Antibody variants against a biotin/lipoyl-containing protein from Actinomycetes

Target: MKRHFKLPYMGEDMTEVEIVRWHVAVGDRVEVNQIIVEIETAKASVELPSPYEGRVAAILTGEGETVEAGDVIITIETDVVA

Starting Fv, each chain numbered sequentially: VH: EVQLVESGGGLVQPGGSLRLSCAASGFTILDYTIHWVRQAPGKGLEWVAEFSPRIDTPYYADSVKGRFTISADTSKNTAYLQMNSLRAEDTAVYYCARSAIIATKELPVGALDYWGQGTLVTVSS VL: DIQMTQSPSSLSASVGDRVTITCRASQSVDYFLAWYQQKPGKAPKLLIYSATKLQSGVPSRFSGSRSGTDFTLTISSLQPEDFATYYCQQSYSDTSTFGQGTKVEIK

Co-folded model of the target and the binder:
Amino acid sequence: MKRHFKLPYMGEDMTEVEIVRWHVAVGDRVEVNQIIVEIETAKASVELPSPYEGRVAAILTGEGETVEAGDVIITIETDVVA
Amino acid sequence: EVQLVESGGGLVQPGGSLRLSCAASGFTILDYTIHWVRQAPGKGLEWVAEFSPRIDTPYYADSVKGRFTISADTSKNTAYLQMNSLRAEDTAVYYCARSAIIATKELPVGALDYWGQGTLVTVSS
Amino acid sequence: DIQMTQSPSSLSASVGDRVTITCRASQSVDYFLAWYQQKPGKAPKLLIYSATKLQSGVPSRFSGSRSGTDFTLTISSLQPEDFATYYCQQSYSDTSTFGQGTKVEIK
């Protein structure tokens, strides 16, 4: 089952962020709370955990690209229908 | 020179089986999702199935689930659609197409940027 | 499944007209929507991806927009070569679906 992970809202002055580094690639297995991406906000570098357990199905934003809160940045295929 | 070429279409009786091939060149199917989309004569497009070799999980339209199997052989850079228990309503031109799984400025994710020419499957007594 | 409802089913227009085609999703598909053009006897051709982005090599008279679950393909000035059938497609869910298509005829 495909699960789309949206960039969370992190505050008024952090609605746009840069993808610094993906710690996972398409095809990798991930666990809940596993750190999957490092982003840079206006204030700090932040690591985001996966909310899902499964396999990375797509990466929608490359390293060095800017994204906004609410954008889907990664798709994870879960082994279990929620 | 991205290219997809379907083959294996033909005439088959109801209840029969047929295997379609989608030969890819100019890219490796390992890095893409391969789709089958069909179009009955005079009708619209119907998505049939998709498969990404790296993810190894197929998805199917309800109309074909349990009867069709999508697969790929990355060493031959070829995807397949095994069609079993064929019915008259399966008569269509079958296209294969690709979508990216990693977005770039020039590669859309989820959209079908290259299509083959199609192969005709006719299911008739 | 997510139903994609296109309107109109067909239309006739003159060269130079502004043409709009709409596609409504039965539930959210986010920006996972594409538009295709198909001419008789040919495979479909991608025009718009991610709801609003123009595919490379597609003329700038084509554009896409999104308002919630409503999507629009616009041809700002219809040309003779734009006589075709147009489809939307969502790729959000496990089962992708196309709209039923819109046939554009030149008067």

All structures and binding effects described here are predictions, not measurements.

Problem: Should VH I101E with VH V109P go into the affinity-maturation round?

Solution: No; predicted binding falls sharply. In CDR-H3, Ile101 rests on target Val26 and forms a backbone hydrogen bond with target Ile59. Glu101 keeps neither contact, perhaps because a charge suits this nonpolar patch poorly. VH Pro109 gains packing on target Ala58, but the starting design remains the incumbent.

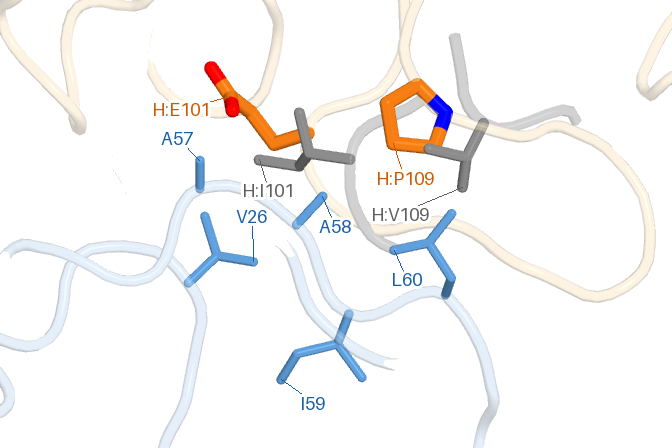
VH I101E and V109P near target Val26, Ala58 and Ile59, with old side chains gray, new ones orange and target residues blue. Here and below, any dashes link polar atoms that lie close in one sampled model; only those that persist from model to model count as bonds in the text.

Problem: Does VH R54K with VH Y59G impair binding?

Solution: Yes, severely, in the prediction. In CDR-H2, Lys54 gains packing on target Val26, but Gly59 gives up the tyrosine's packing on target Lys2 and Glu77 and its hydrogen bond to Glu77. The binder shifts, and VH Thr57 also loses its bond to that glutamate.

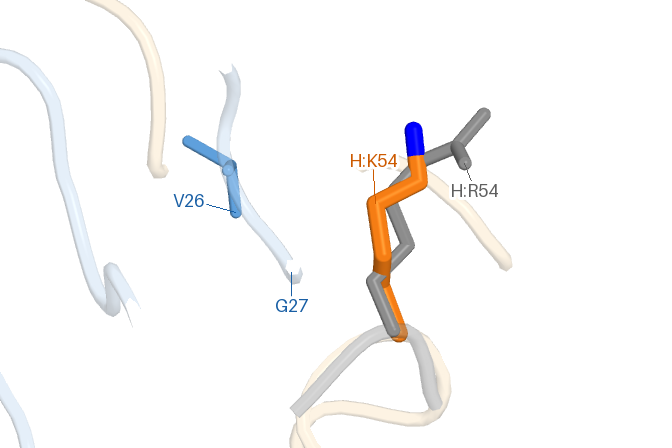
VH R54K beside target Val26 and Gly27.

Problem: Would VH T57I with VH I101R make the binder better?

Solution: Probably not; it looks far worse, with no reliable pose to inspect. Isoleucine lacks the hydroxyl that Thr57 offers target Glu77, and arginine brings a charge toward target Val26. Either could be responsible.

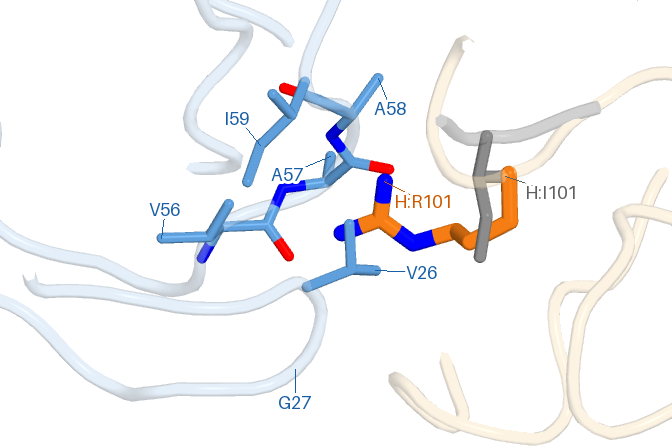
VH I101R overlaid on the incumbent's pose, near target Val26, Ala58 and Ile59.

Problem: Should VH I55L with VH I102V go into affinity maturation?

Solution: Optional; predicted binding is about the same, so the incumbent stays. Ile55 lies against target Val26, Arg55 and Ala57. Leucine keeps the Ala57 contact and adds a backbone hydrogen bond to Arg55. The shorter Val102 only grazes target Val26, so small gains and losses may cancel.

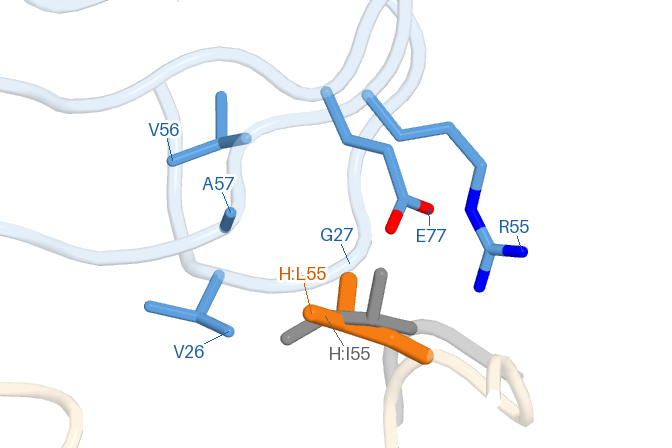
VH I55L among target Val26, Arg55 and Ala57.

Problem: Does VH I101D with VL D94L impair binding?

Solution: Yes, predicted binding is badly impaired, and the pose is uncertain. Asp101 brings another charge to the nonpolar patch. In CDR-L3, Leu94 replaces an aspartate that touches target Met1 and hydrogen-bonds to the backbone of target Lys2, something a leucine side chain cannot do.

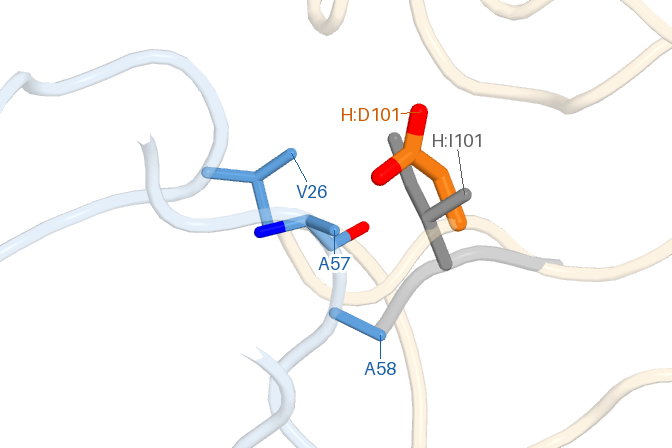
VH I101D overlaid on the incumbent's pose, near target Val26, Ala57 and Ala58.

Problem: Would VH Y59G with VL D30S make the binder better?

Solution: Probably not; it looks much worse. Gly59 again leaves target Lys2 and Glu77 without the tyrosine ring, and VH Thr57 loses its hydrogen bond. In CDR-L1, neutral Ser30 forfeits the salt bridge to target Lys6. VL Asp94 also ends up near target Glu77, a likely repulsion.

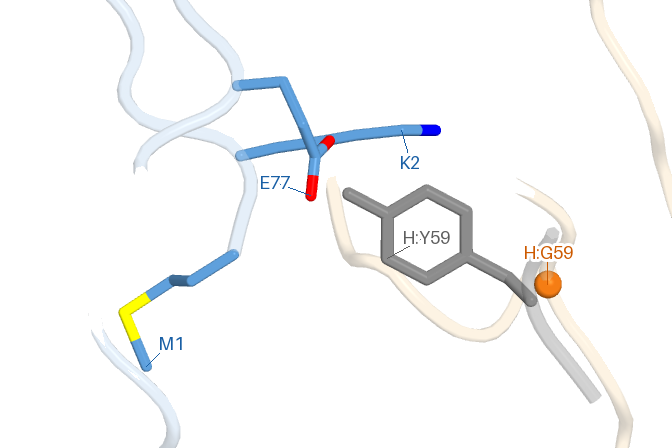
VH Y59G beside target Met1, Lys2 and Glu77.

Problem: Should VH I55M with VL D30E go into affinity maturation?

Solution: Optional; predicted binding seems unaffected, and the incumbent stays. Flexible Met55 leaves target Val26 but spreads across target Arg55, Val56, Ala57 and Glu77. Glu30 preserves the salt bridge to target Lys6, suggesting that either acid serves there.

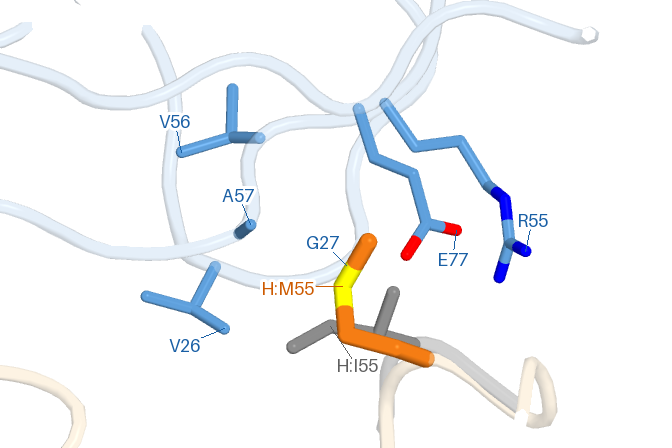
VH I55M among target Arg55, Val56, Ala57 and Glu77.

Problem: Does VH A103W with VL F32Y impair binding?

Solution: Yes, heavily, in the model, which finds no dependable pose. Ala103 sits against target Leu60 and shares a backbone hydrogen bond with target Ile59, so tryptophan may not fit. Tyr32 adds a hydroxyl where phenylalanine nestles among target His4, Leu60 and Val72. Their effects cannot be separated.

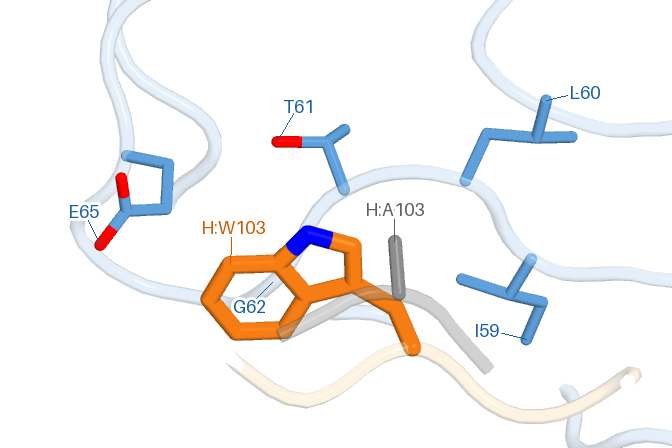
VH A103W near target Ile59, Leu60 and Thr61.

Problem: Would VH T57K with VH I101V make the binder better?

Solution: Probably, yes; predicted binding improves, and this variant becomes the incumbent. Val101 keeps the contacts with target Val26 and Ile59 and adds packing on target Ala58. Lys57 loses threonine's hydrogen bond but still lies against target Glu77, where its positive charge may help. Neither mutation can be credited alone.

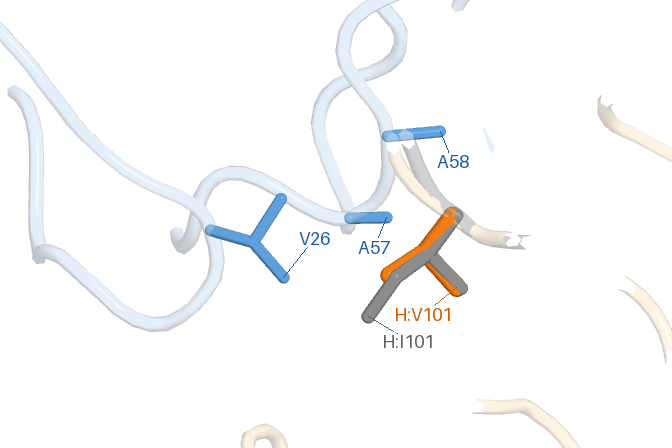
VH I101V beside target Val26, Ala57 and Ala58.

Problem: Should VH Y59L with VH I102F go into affinity maturation?

Solution: No; it is predicted to weaken binding. Leu59 hardly reaches target Lys2 and Glu77, and loses tyrosine's hydrogen bonds to Glu77 and the target Met1 backbone. Phe102 trades target Val26 for Ile59. A new salt bridge from VH Lys57 to target Glu77 apparently cannot compensate.

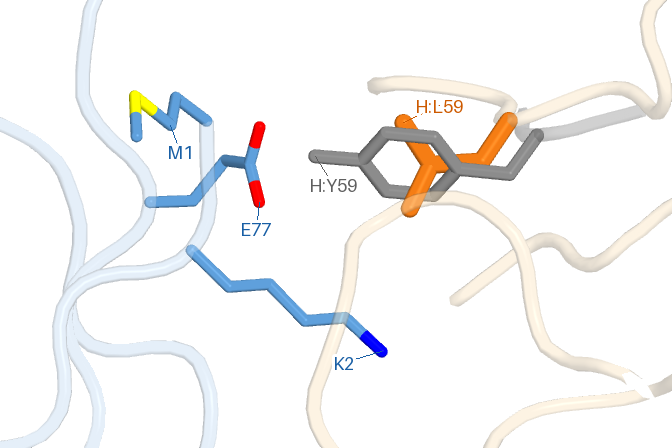
VH Y59L beside target Met1, Lys2 and Glu77.

Problem: Does VL D30Y with VL D94F impair binding?

Solution: Yes, the predicted loss is large, and no trustworthy pose emerges. Aromatic rings replace the aspartates that engage target Lys6 and the target Lys2 backbone. Removing both acids facing this lysine-bearing strand plausibly costs its electrostatic attraction.

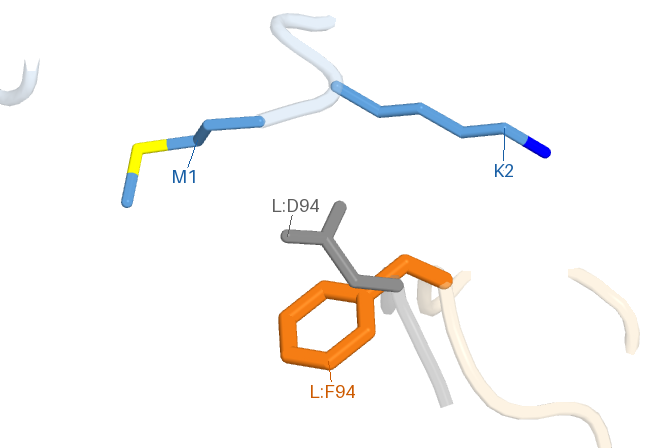
VL D94F beside target Met1 and Lys2.

Problem: Would VH V101P with VL D30Y make the binder better?

Solution: Probably not; it looks worse. Pro101 retains valine's contacts, including the backbone bond to target Ile59. Tyr30 lies against target Lys6 and Val72 but cannot form the salt bridge, a likely cost. VH Arg54, VH Ile55 and VL Asp94 also lose some packing.

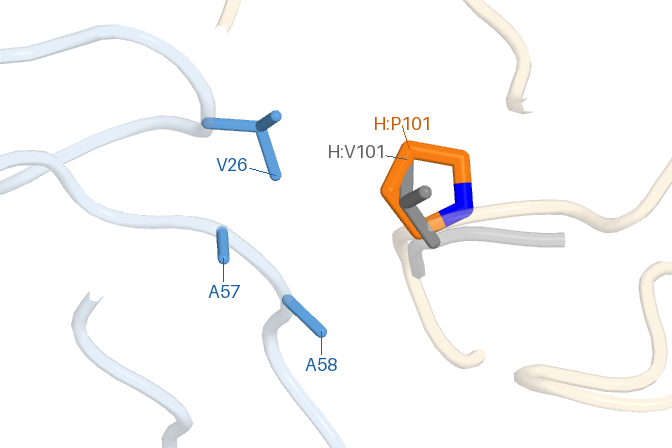
VH V101P beside target Val26, Ala57 and Ala58.

Problem: Should VH V101L with VH I102T go into affinity maturation?

Solution: Optional; predicted binding barely changes, so the incumbent stays. Leu101 loses target Ala58 but holds target Val26 and the backbone bond to Ile59. Thr102 merely brushes the target, suggesting that isoleucine's packing on Val26 is dispensable.

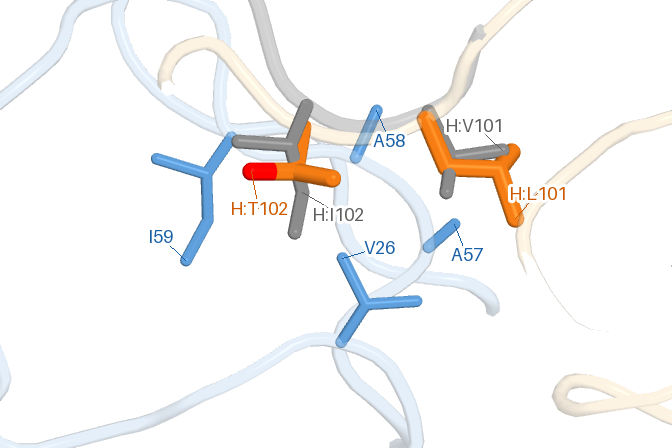
VH V101L and I102T near target Val26, Ala58 and Ile59.

Problem: Does VH I102Q with VL Y92W impair binding?

Solution: No, it improves predicted binding and becomes the incumbent. Trp92 keeps tyrosine's packing and backbone hydrogen bond with target His4, while its larger ring also reaches target Val72. Gln102 rests on target Ile59 instead of Val26. The wider aromatic contact may help, but neither mutation is tested alone.

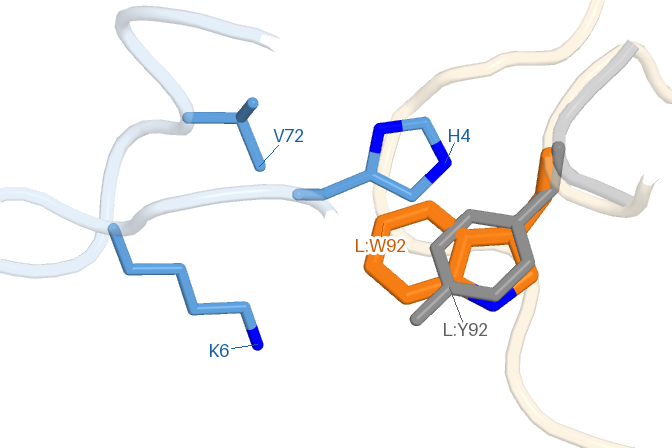
VL Y92W beside target His4, Lys6 and Val72.

Problem: Would VH R54K with VL D94A make the binder better?

Solution: Probably not; it looks worse. Lys54 touches target Val26 just as arginine does. Ala94, however, loses the packing on target Met1 and the hydrogen bond to the target Lys2 backbone, making it the likelier cause.

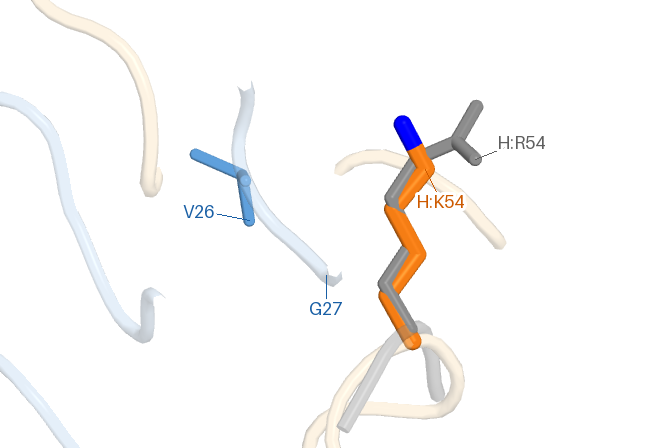
VH R54K beside target Val26 and Gly27.

Problem: Should VH I55G with VH Y59P go into affinity maturation?

Solution: No; it seems to undermine predicted binding greatly. Gly55 surrenders isoleucine's packing on target Arg55, Ala57 and Glu77, and Pro59 keeps none of tyrosine's contacts. VH Asp56 gains a salt bridge to target Arg55, but VH Lys57 and VL Trp92 both lose packing.

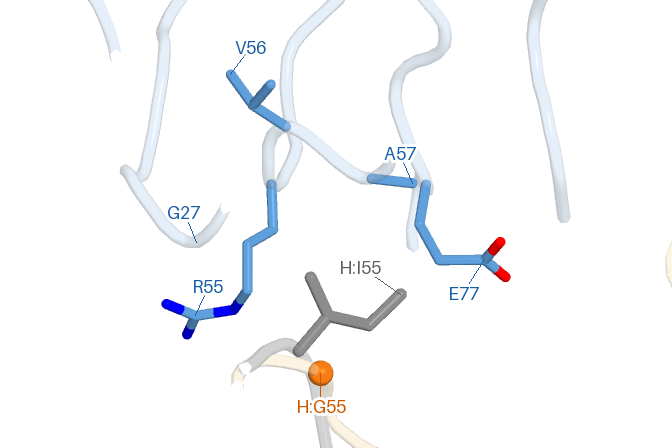
VH I55G near target Arg55, Ala57 and Glu77.

Problem: Does VH V101L with VL D30Y impair binding?

Solution: Yes, predicted binding drops steeply. Leu101 again loses only target Ala58, while Tyr30 gives up the salt bridge to target Lys6 and finds no lasting contact. Leucine was tolerated earlier, so suspicion falls on tyrosine, though the contacts do not explain why this drop is so large.

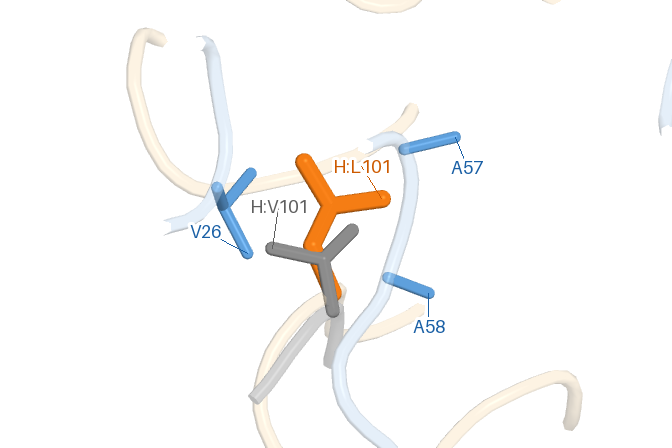
VH V101L beside target Val26, Ala57 and Ala58.

Problem: Would VH R54Y with VH K105E make the binder better?

Solution: Probably not; it looks unchanged, and the incumbent stays. Tyr54 keeps target Val26 and adds packing and a hydrogen bond to the backbone at target Ala57. Glu105 loses lysine's faint contact with target Glu65, and VH Lys57 gains a salt bridge to target Glu77. The contacts leave the lack of improvement unexplained.

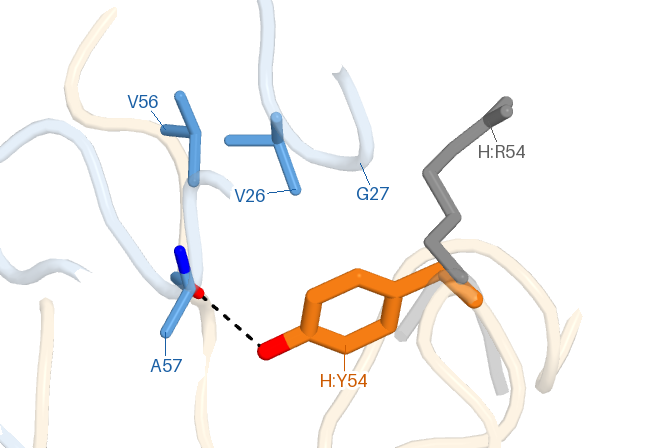
VH R54Y beside target Val26 and Ala57.

The best design carries VH T57K, I101V and I102Q with VL Y92W, and is predicted to bind far better than the start, with a confidently modelled interface.

Final sequence: VH: EVQLVESGGGLVQPGGSLRLSCAASGFTILDYTIHWVRQAPGKGLEWVAEFSPRIDKPYYADSVKGRFTISADTSKNTAYLQMNSLRAEDTAVYYCARSAVQATKELPVGALDYWGQGTLVTVSS VL: DIQMTQSPSSLSASVGDRVTITCRASQSVDYFLAWYQQKPGKAPKLLIYSATKLQSGVPSRFSGSRSGTDFTLTISSLQPEDFATYYCQQSWSDTSTFGQGTKVEIK

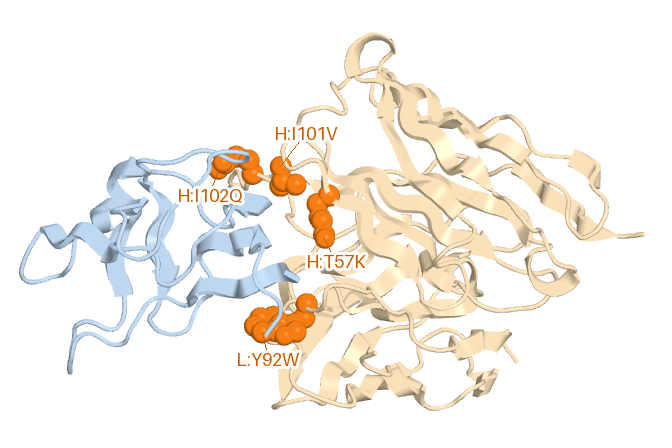
The final complex, with the target pale blue, the binder pale orange and the mutated side chains as orange spheres.

The predictions favor a binder that combines nonpolar packing with well-placed charges. CDR-H3 pairs its backbone with target Ile59, using an aliphatic residue at VH 101 against target Val26 and a small alanine at VH 103. VH Tyr59 spans target Lys2 and Glu77, supported by a hydrophobic side chain at VH 55 and lysine at VH 57. Acids at VH 50, VL 30 and VL 94 meet target Lys2, Lys6 and the Lys2 backbone, respectively, while VL Phe32 and Trp92 cover target His4 and Val72.

VH 54 and 102 appear more forgiving. Although every mutation was tested in a pair, the predictions argue against charge at VH 101, replacing VH Tyr59, removing the acid at VL 30 or 94 and, more tentatively, bulk at VH 103.